# Nanobody replacements against a Rho-binding antiterminator

A tryptophan on one of its strands is the landmark of the site studied on this target, a Rho-binding antiterminator from a Saprospiraceae bacterium. The binder was a 116-residue nanobody. All structures and outcomes here are model predictions, and none has been checked by experiment.

Target sequence: MPDRTPYRPISCSFYDELELAALQQRLCLVHFRDEEGGELRVQSRIRQLLTRDGEEFLQLDTGEWVRLDRLIAIDDKRLEHYC

Starting nanobody: EVKLVESGGGLVQPGGSLRLSCAASGSGAGMDILGWYRQTPGKQRDLVADITIGGSTDYGDSVKGRFTISRDNTKNTVYLQMNSLKPEDTAVYYCYGADKYMRNYWGQGTQVTVSS

In silico complex, binder last:
């Protein structure tokens, strides 16, 4: 049974940082929580950003999608420091 | 629970062809994105090709013109036709899926070896 938490939109300022990183094809340290709550740190470009049914996602170089409210940080920019 | 089951890998000579198949099965097996990634030891997994439920495709630069991805939505199955194979195509090929909630699914991988 899927255990989905409601999506909580991230700050627009943080989203702008992700969008800039994606456009620049910048290699980032992407720090996020997986579906089981484990913390992961992955060196990856942001291949694309996607909005779907009110939820926002990024795609890693590995092909995997991460819902944006599971992000902890991109490089030294922490989500909690943006609104 | 969704499962991705790959078939069609193997050993082939340079210039040869292989066709990979991957079927998504289980409750909720409709995948918005199906595709293939490949990996050689010590390297990051790379896109080979993917295809959306609406038929839009994307290909890795090194396989454009040689590989063709397609899908059969009635069977929840994705196919990769690999033509003009080169030794550089040797890798483990992983089936990939993303459902309507963008949850990630991976197959166990199938070995493709291109060697004389």
């Amino acid at each position: 049974m899927p255990d989905r938490t409601p999506y909580r939109p991230i700050s627009c300022s943080f989203y702008d940082e992700l969008e800039l990183a994606a456009l620049q094809q910048r290699l980032c340290l992407v720090h996020f929580r997986d579906e089981e709550g484990g913390e992961l740190r992955v060196q990856s470009r942001i291949r694309q950003l996607l909005t779907r049914d009110g939820e926002e996602f990024l795609q890693l170089d590995t092909g995997e999608w991460v819902r944006l409210d599971r992000l902890i940080a991109i490089d030294d920019k922490r989500l909690e420091h943006y609104c | 629970e969704v499962k991705l089951v790959e078939s069609g890998g193997g050993l082939v000579q340079p210039g040869g062809s292989l066709r990979l198949s991957c079927a998504a099965s289980g409750s909720g097996a409709g995948m918005d994105i199906l595709g293939w990634y490949r990996q050689t030891p010590g390297k990051q997994r790379d896109l080979v090709a993917d295809i959306t439920i609406g038929g839009s495709t994307d290909y890795g630069d090194s396989v454009k013109g040689r590989f063709t991805i397609s899908r059969d939505n009635t069977k929840n199955t994705v196919y990769l036709q690999m033509n003009s194979l080169k030794p550089e195509d040797t890798a483990v090929y992983y089936c990939y899926g993303a459902d309507k909630y963008m949850r990630n699914y991976w197959g166990q991988g199938t070995q493709v070896t291109v060697s004389s």

Numbering runs sequentially along each chain and follows no antibody scheme. The tryptophan is the target's W65. Each variant was built on the current lead, initially the starting nanobody, and compared with it.

## I to F at position 33, L to M at 34, S to G at 56, K to E at 100

The binder's I33, in CDR1, rested on target W65, and K100, in CDR3, grazed target R52. L34 and S56 had no lasting contact. The variant outperformed in silico and became the current lead. F33 reached target L50 as well as W65, while the other positions gained nothing. Wider hydrophobic coverage may have helped, though no replacement was isolated.

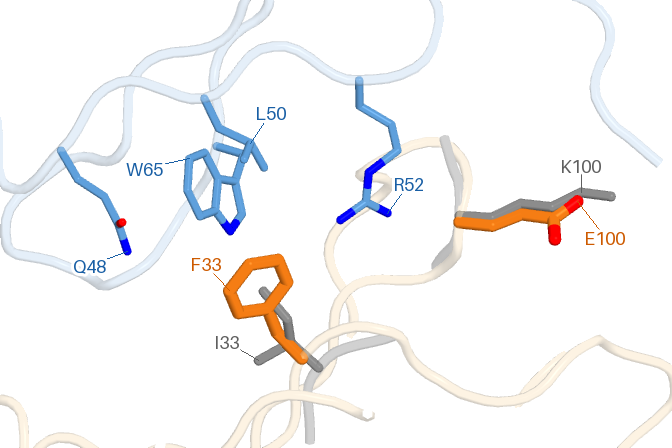
I to F at position 33 and K to E at 100 near target L50, R52 and W65, with old side chains gray, new ones orange and target residues blue. Throughout, dashed lines are the polar contacts of just the one model drawn; the discussion ignores those that don't recur across predictions.

## D to I at position 32, F to L at 33, A to V at 98, Y to N at 101

In CDR1, D32 formed a salt bridge with target R52, and F33 covered L50 and W65. In CDR3, A98 brushed target W65, and Y101 lay against P2 and R4. Computed binding fell sharply. The model could not place this variant reliably, leaving the cause unresolved.

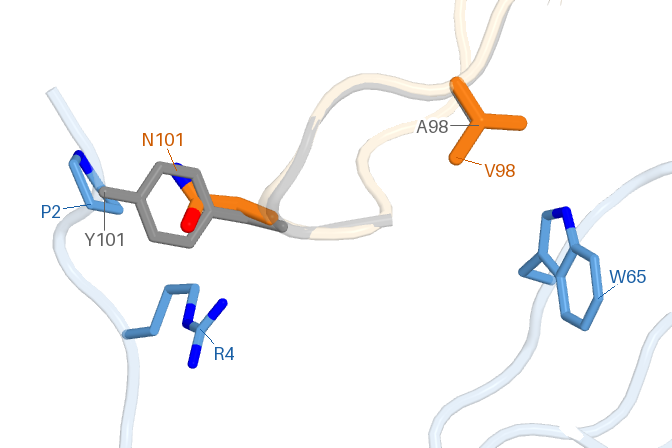
Y to N at position 101 and A to V at 98, overlaid on the earlier pose, near target P2, R4 and W65.

## D to Y at position 58, Y to V at 96, R to V at 103, N to L at 104

The binder's D58, in CDR2, paired with target R47. In CDR3, Y96 hydrogen-bonded to the target's G63 backbone and W65, N104 bonded to the W65 backbone, and R103 skimmed M1, P2 and E35. By the model, this variant was far less likely to bind. No dependable pose emerged, perhaps because several polar anchors went at once.

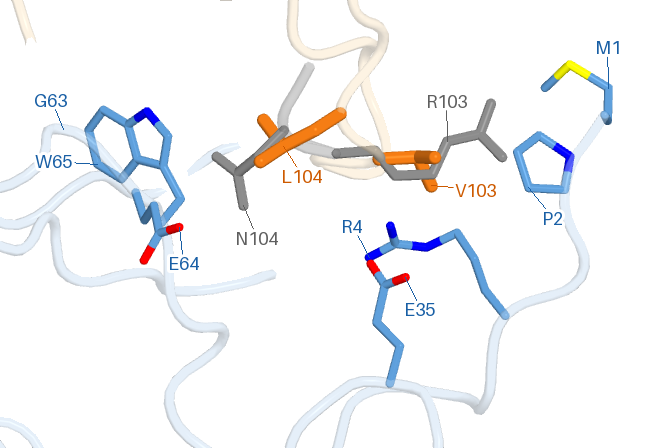
N to L at position 104 and R to V at 103 near target P2, E35, E64 and W65.

## R to F at position 103

The binder's R103 only skimmed the target's M1, P2 and E35. This replacement was expected to enhance affinity and was carried forward. F103 settled against target P2, R4 and E35. Binder Y101 gained contact with M1 and traded packing on R4 for a backbone hydrogen bond, while framework Q44 bonded to the target's Q43 backbone. A neutral ring probably suits this proline and arginine better than another positive charge does.

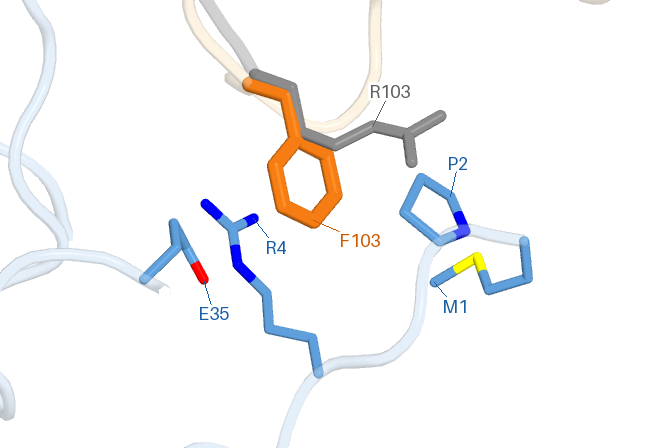
R to F at position 103 beside target M1, P2, R4 and E35.

## M to W at position 102, F to W at 103

The binder's M102 nestled among target L50, R52, F57 and W65, and F103 lay on P2, R4 and E35. The variant was far inferior by the score. Its placement was uncertain, but a rigid indole may be too bulky where flexible methionine fitted.

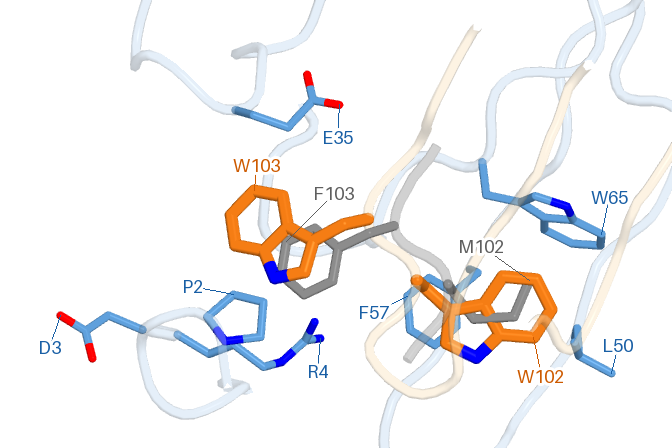
M to W at position 102 and F to W at 103 near target P2, R4, L50, F57 and W65.

## F to Y at position 33, A to V at 98

The binder's F33 spanned target L50 and W65, which A98 only brushed. Together these replacements were expected to reduce affinity greatly. Without a trustworthy pose, neither could be singled out.

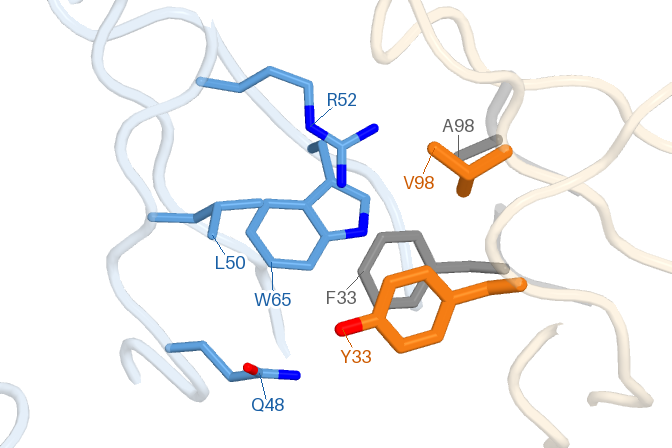
F to Y at position 33 and A to V at 98 near target L50, R52 and W65.

## F to Y at position 33

This time only a hydroxyl was added to the ring covering target L50 and W65. Computed binding went down steeply. Y33 kept W65 but lost L50, and in CDR3, Y101 left target P2 and F103 left E35. The polar group may fit poorly here and shift the binder. It could account for the preceding result without any effect from valine.

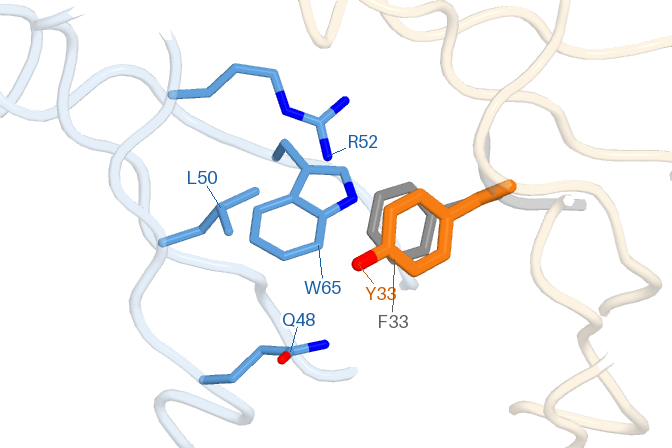
F to Y at position 33 beside target Q48, L50, R52 and W65.

## F to V at position 33

The same ring on target L50 and W65 gave way to a small, branched side chain. The variant underperformed badly in silico. No reliable pose was found, though valine is plausibly too short to span both residues.

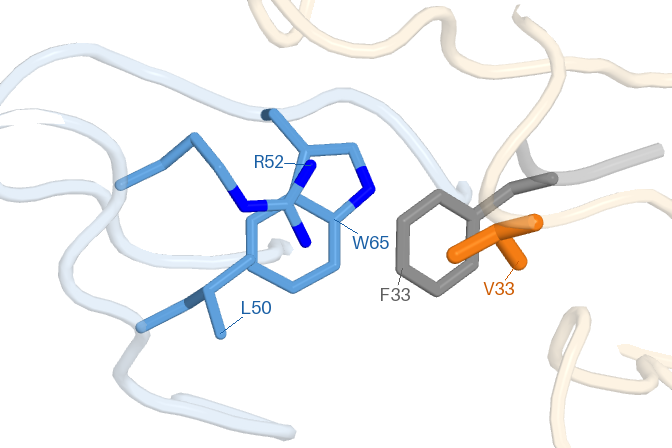
F to V at position 33 beside target L50, R52 and W65.

## D to L at position 32, Y to H at 96

The binder's D32 held a salt bridge to target R52, while Y96 lay on G63 and bonded to its backbone. The model judged this variant far more likely to bind, making it the current lead. L32 packed against R52, and H96 preserved the G63 contacts. Binder N104 gained packing on target W65, and framework W106 on G63. The smaller ring may have let its neighbors approach, and leucine can lie along arginine's hydrocarbon stem, but the credit cannot be divided.

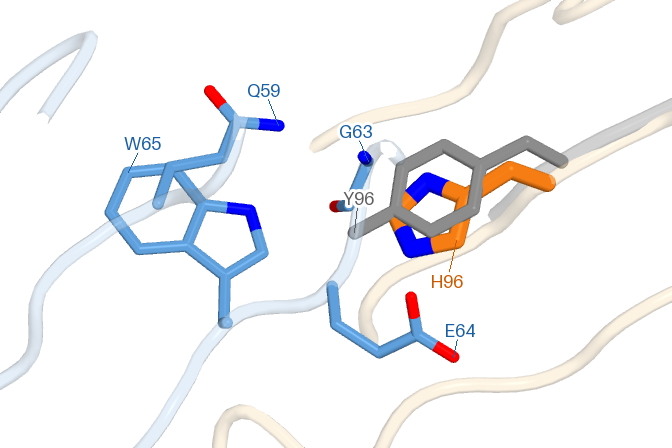
Y to H at position 96 beside target Q59, G63, E64 and W65.

## E to Q at position 100, F to N at 103

The binder's E100 bonded through its backbone to target R52, and F103 covered P2, R4 and E35. Computed binding went down. Q100 retained the bond, whereas N103 merely grazed E35. Lost ring packing is the likelier cause, although removing a negative charge near R52 may also have mattered.

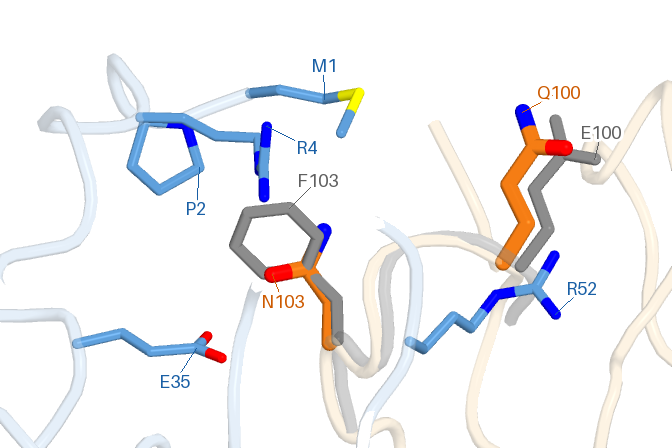
F to N at position 103 and E to Q at 100 near target P2, R4, E35 and R52.

## L to H at position 32, F to M at 33, D to P at 50, Y to F at 101

The binder's L32 touched target R52, and F33 covered L50 and W65. Its D50, in CDR2, paired with target R47 and bonded to Q59, while Y101 contacted M1 and R4. A large reduction in affinity was expected. The pose was unreliable; proline would remove a salt bridge and could distort the binder's backbone, but that is only one candidate explanation.

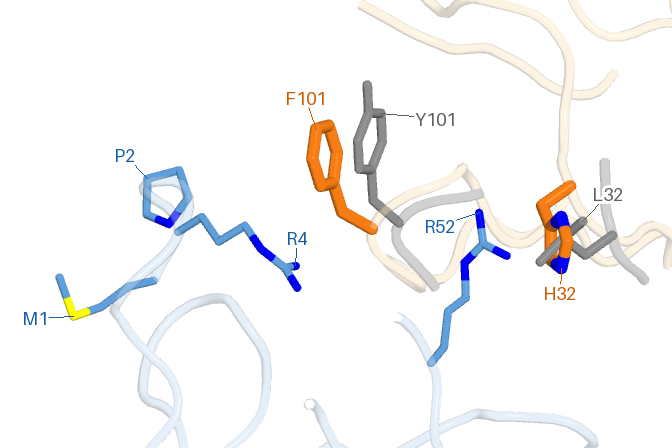
Y to F at position 101 and L to H at 32 near target M1, P2, R4 and R52.

## F to W at position 33, E to Y at 100

The binder's F33 sat on target L50 and W65, and E100 made its backbone bond to R52. This variant was inferior by the score. Y100 kept that bond and added packing on R52, while W33 touched W65 and Q48 but missed L50. The larger ring may have matched the hydrophobic patch less well, though its effect was not isolated.

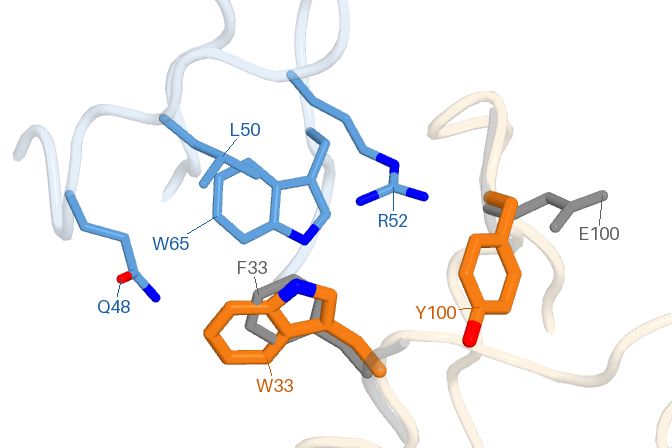
F to W at position 33 and E to Y at 100 near target Q48, L50, R52 and W65.

## F to L at position 33, E to V at 100, M to I at 102, N to R at 104

The binder's F33 and M102 shared target L50 and W65, E100 bonded to R52, and N104 packed on E64 and W65 while bonding to the latter's backbone. By the model, binding became much less likely. There was no credible pose to interpret, but much of the surface facing W65 had changed together.

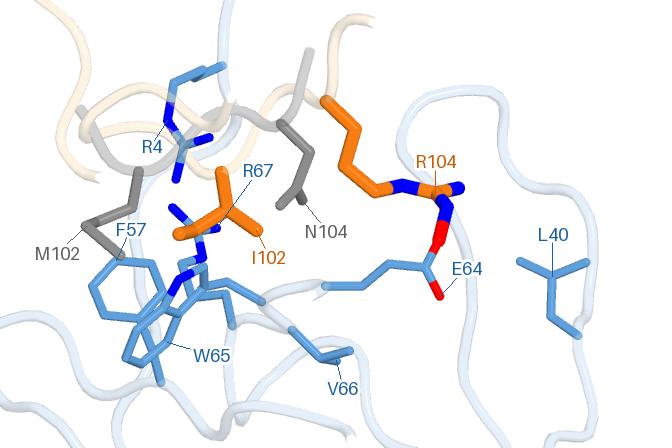
M to I at position 102 and N to R at 104 near target F57, E64, W65 and R67.

## D to R at position 50, D to E at 58

Both binder aspartates formed salt bridges with target R47, and D50 also bonded to Q59. Computed binding dropped heavily. E58 kept its bridge, but R50 retained only Q59. In the framework, Y37 lost its bond to target R47 and R45 its bridge to E64, despite a new bond from binder N104 to E64. A positive charge facing R47 probably unsettled this network.

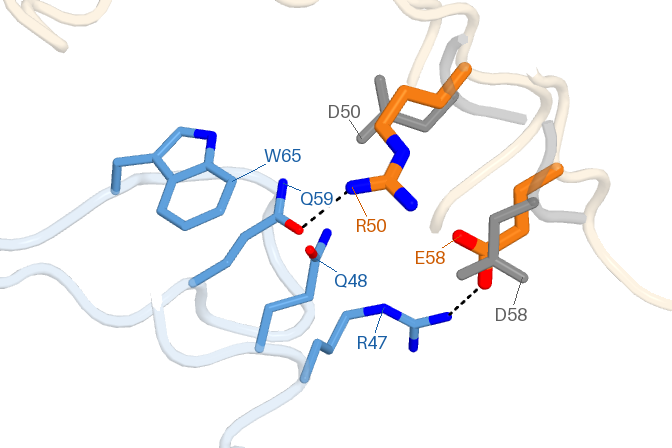
D to R at position 50 and D to E at 58 near target R47, Q48 and Q59.

## D to W at position 58

The binder's D58 was a charge partner of target R47. Tryptophan underperformed it in silico. W58 packed on R47, and binder W106 lost contact with target E64. Ring packing apparently did not make up for the salt bridge.

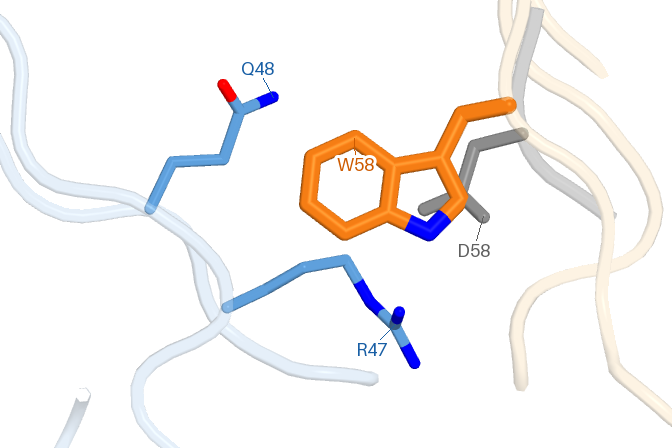
D to W at position 58 beside target R47 and Q48.

## H to Y at position 96, F to R at 103

These replacements restored starting residues where H96 engaged target G63 and F103 covered P2, R4 and E35. The variant was far inferior by the score. Y96 kept G63 and bonded to W65, but R103 missed R4. Binder M102 lost target R52, N104 its packing on W65, and Q44 its bond to Q43. This suggests that L32 alone could not sustain the earlier gains.

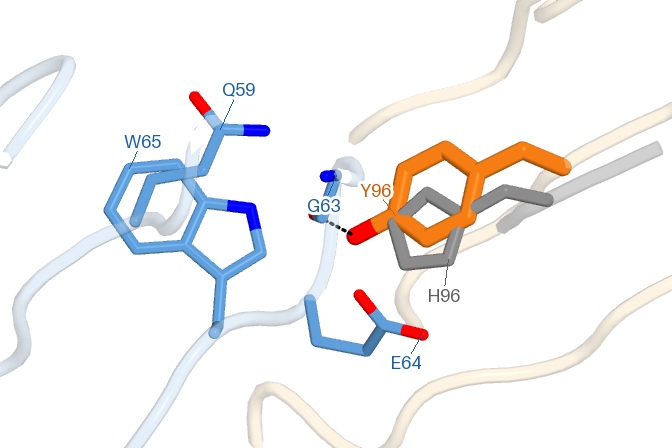
H to Y at position 96 beside target Q59, G63, E64 and W65.

## The resulting design

The best design was the variant that introduced L32 and H96, which also carried F33, M34, G56, E100 and F103. It had a confidently modelled interface and far outperformed the start in silico.

Final nanobody: EVKLVESGGGLVQPGGSLRLSCAASGSGAGMLFMGWYRQTPGKQRDLVADITIGGGTDYGDSVKGRFTISRDNTKNTVYLQMNSLKPEDTAVYYCHGADEYMFNYWGQGTQVTVSS

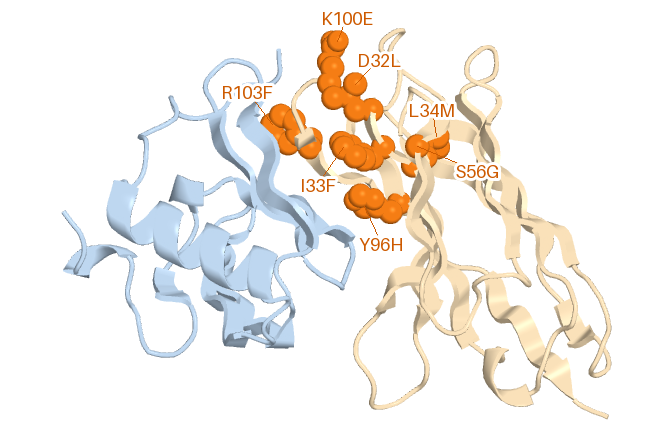
The final complex, with the target pale blue, the binder pale orange and side chains differing from the start as orange spheres.

## What this target wants

The predictions favored hydrophobic cover for the target's L50, F57 and W65, supplied by binder F33 and M102. At position 33, tyrosine and valine each fared much worse than phenylalanine. Position 102 changed only alongside others, so methionine's advantage is less certain. Against target P2, R4 and E35, phenylalanine at binder position 103 was preferred to arginine.

Target R47 favored acidic partners at binder positions 50 and 58, supported by framework Y37. Along the target's T62 to W65 stretch, the best design used compact hydrogen-bonding residues, H96 and N104, beside framework R45 and W106. Target R52 accepted leucine at position 32 in place of a salt bridge, at least together with H96.

The predictions argued against a hydroxyl or a short side chain at 33, tryptophans at both 102 and 103, and removing or reversing the negative charge facing target R47.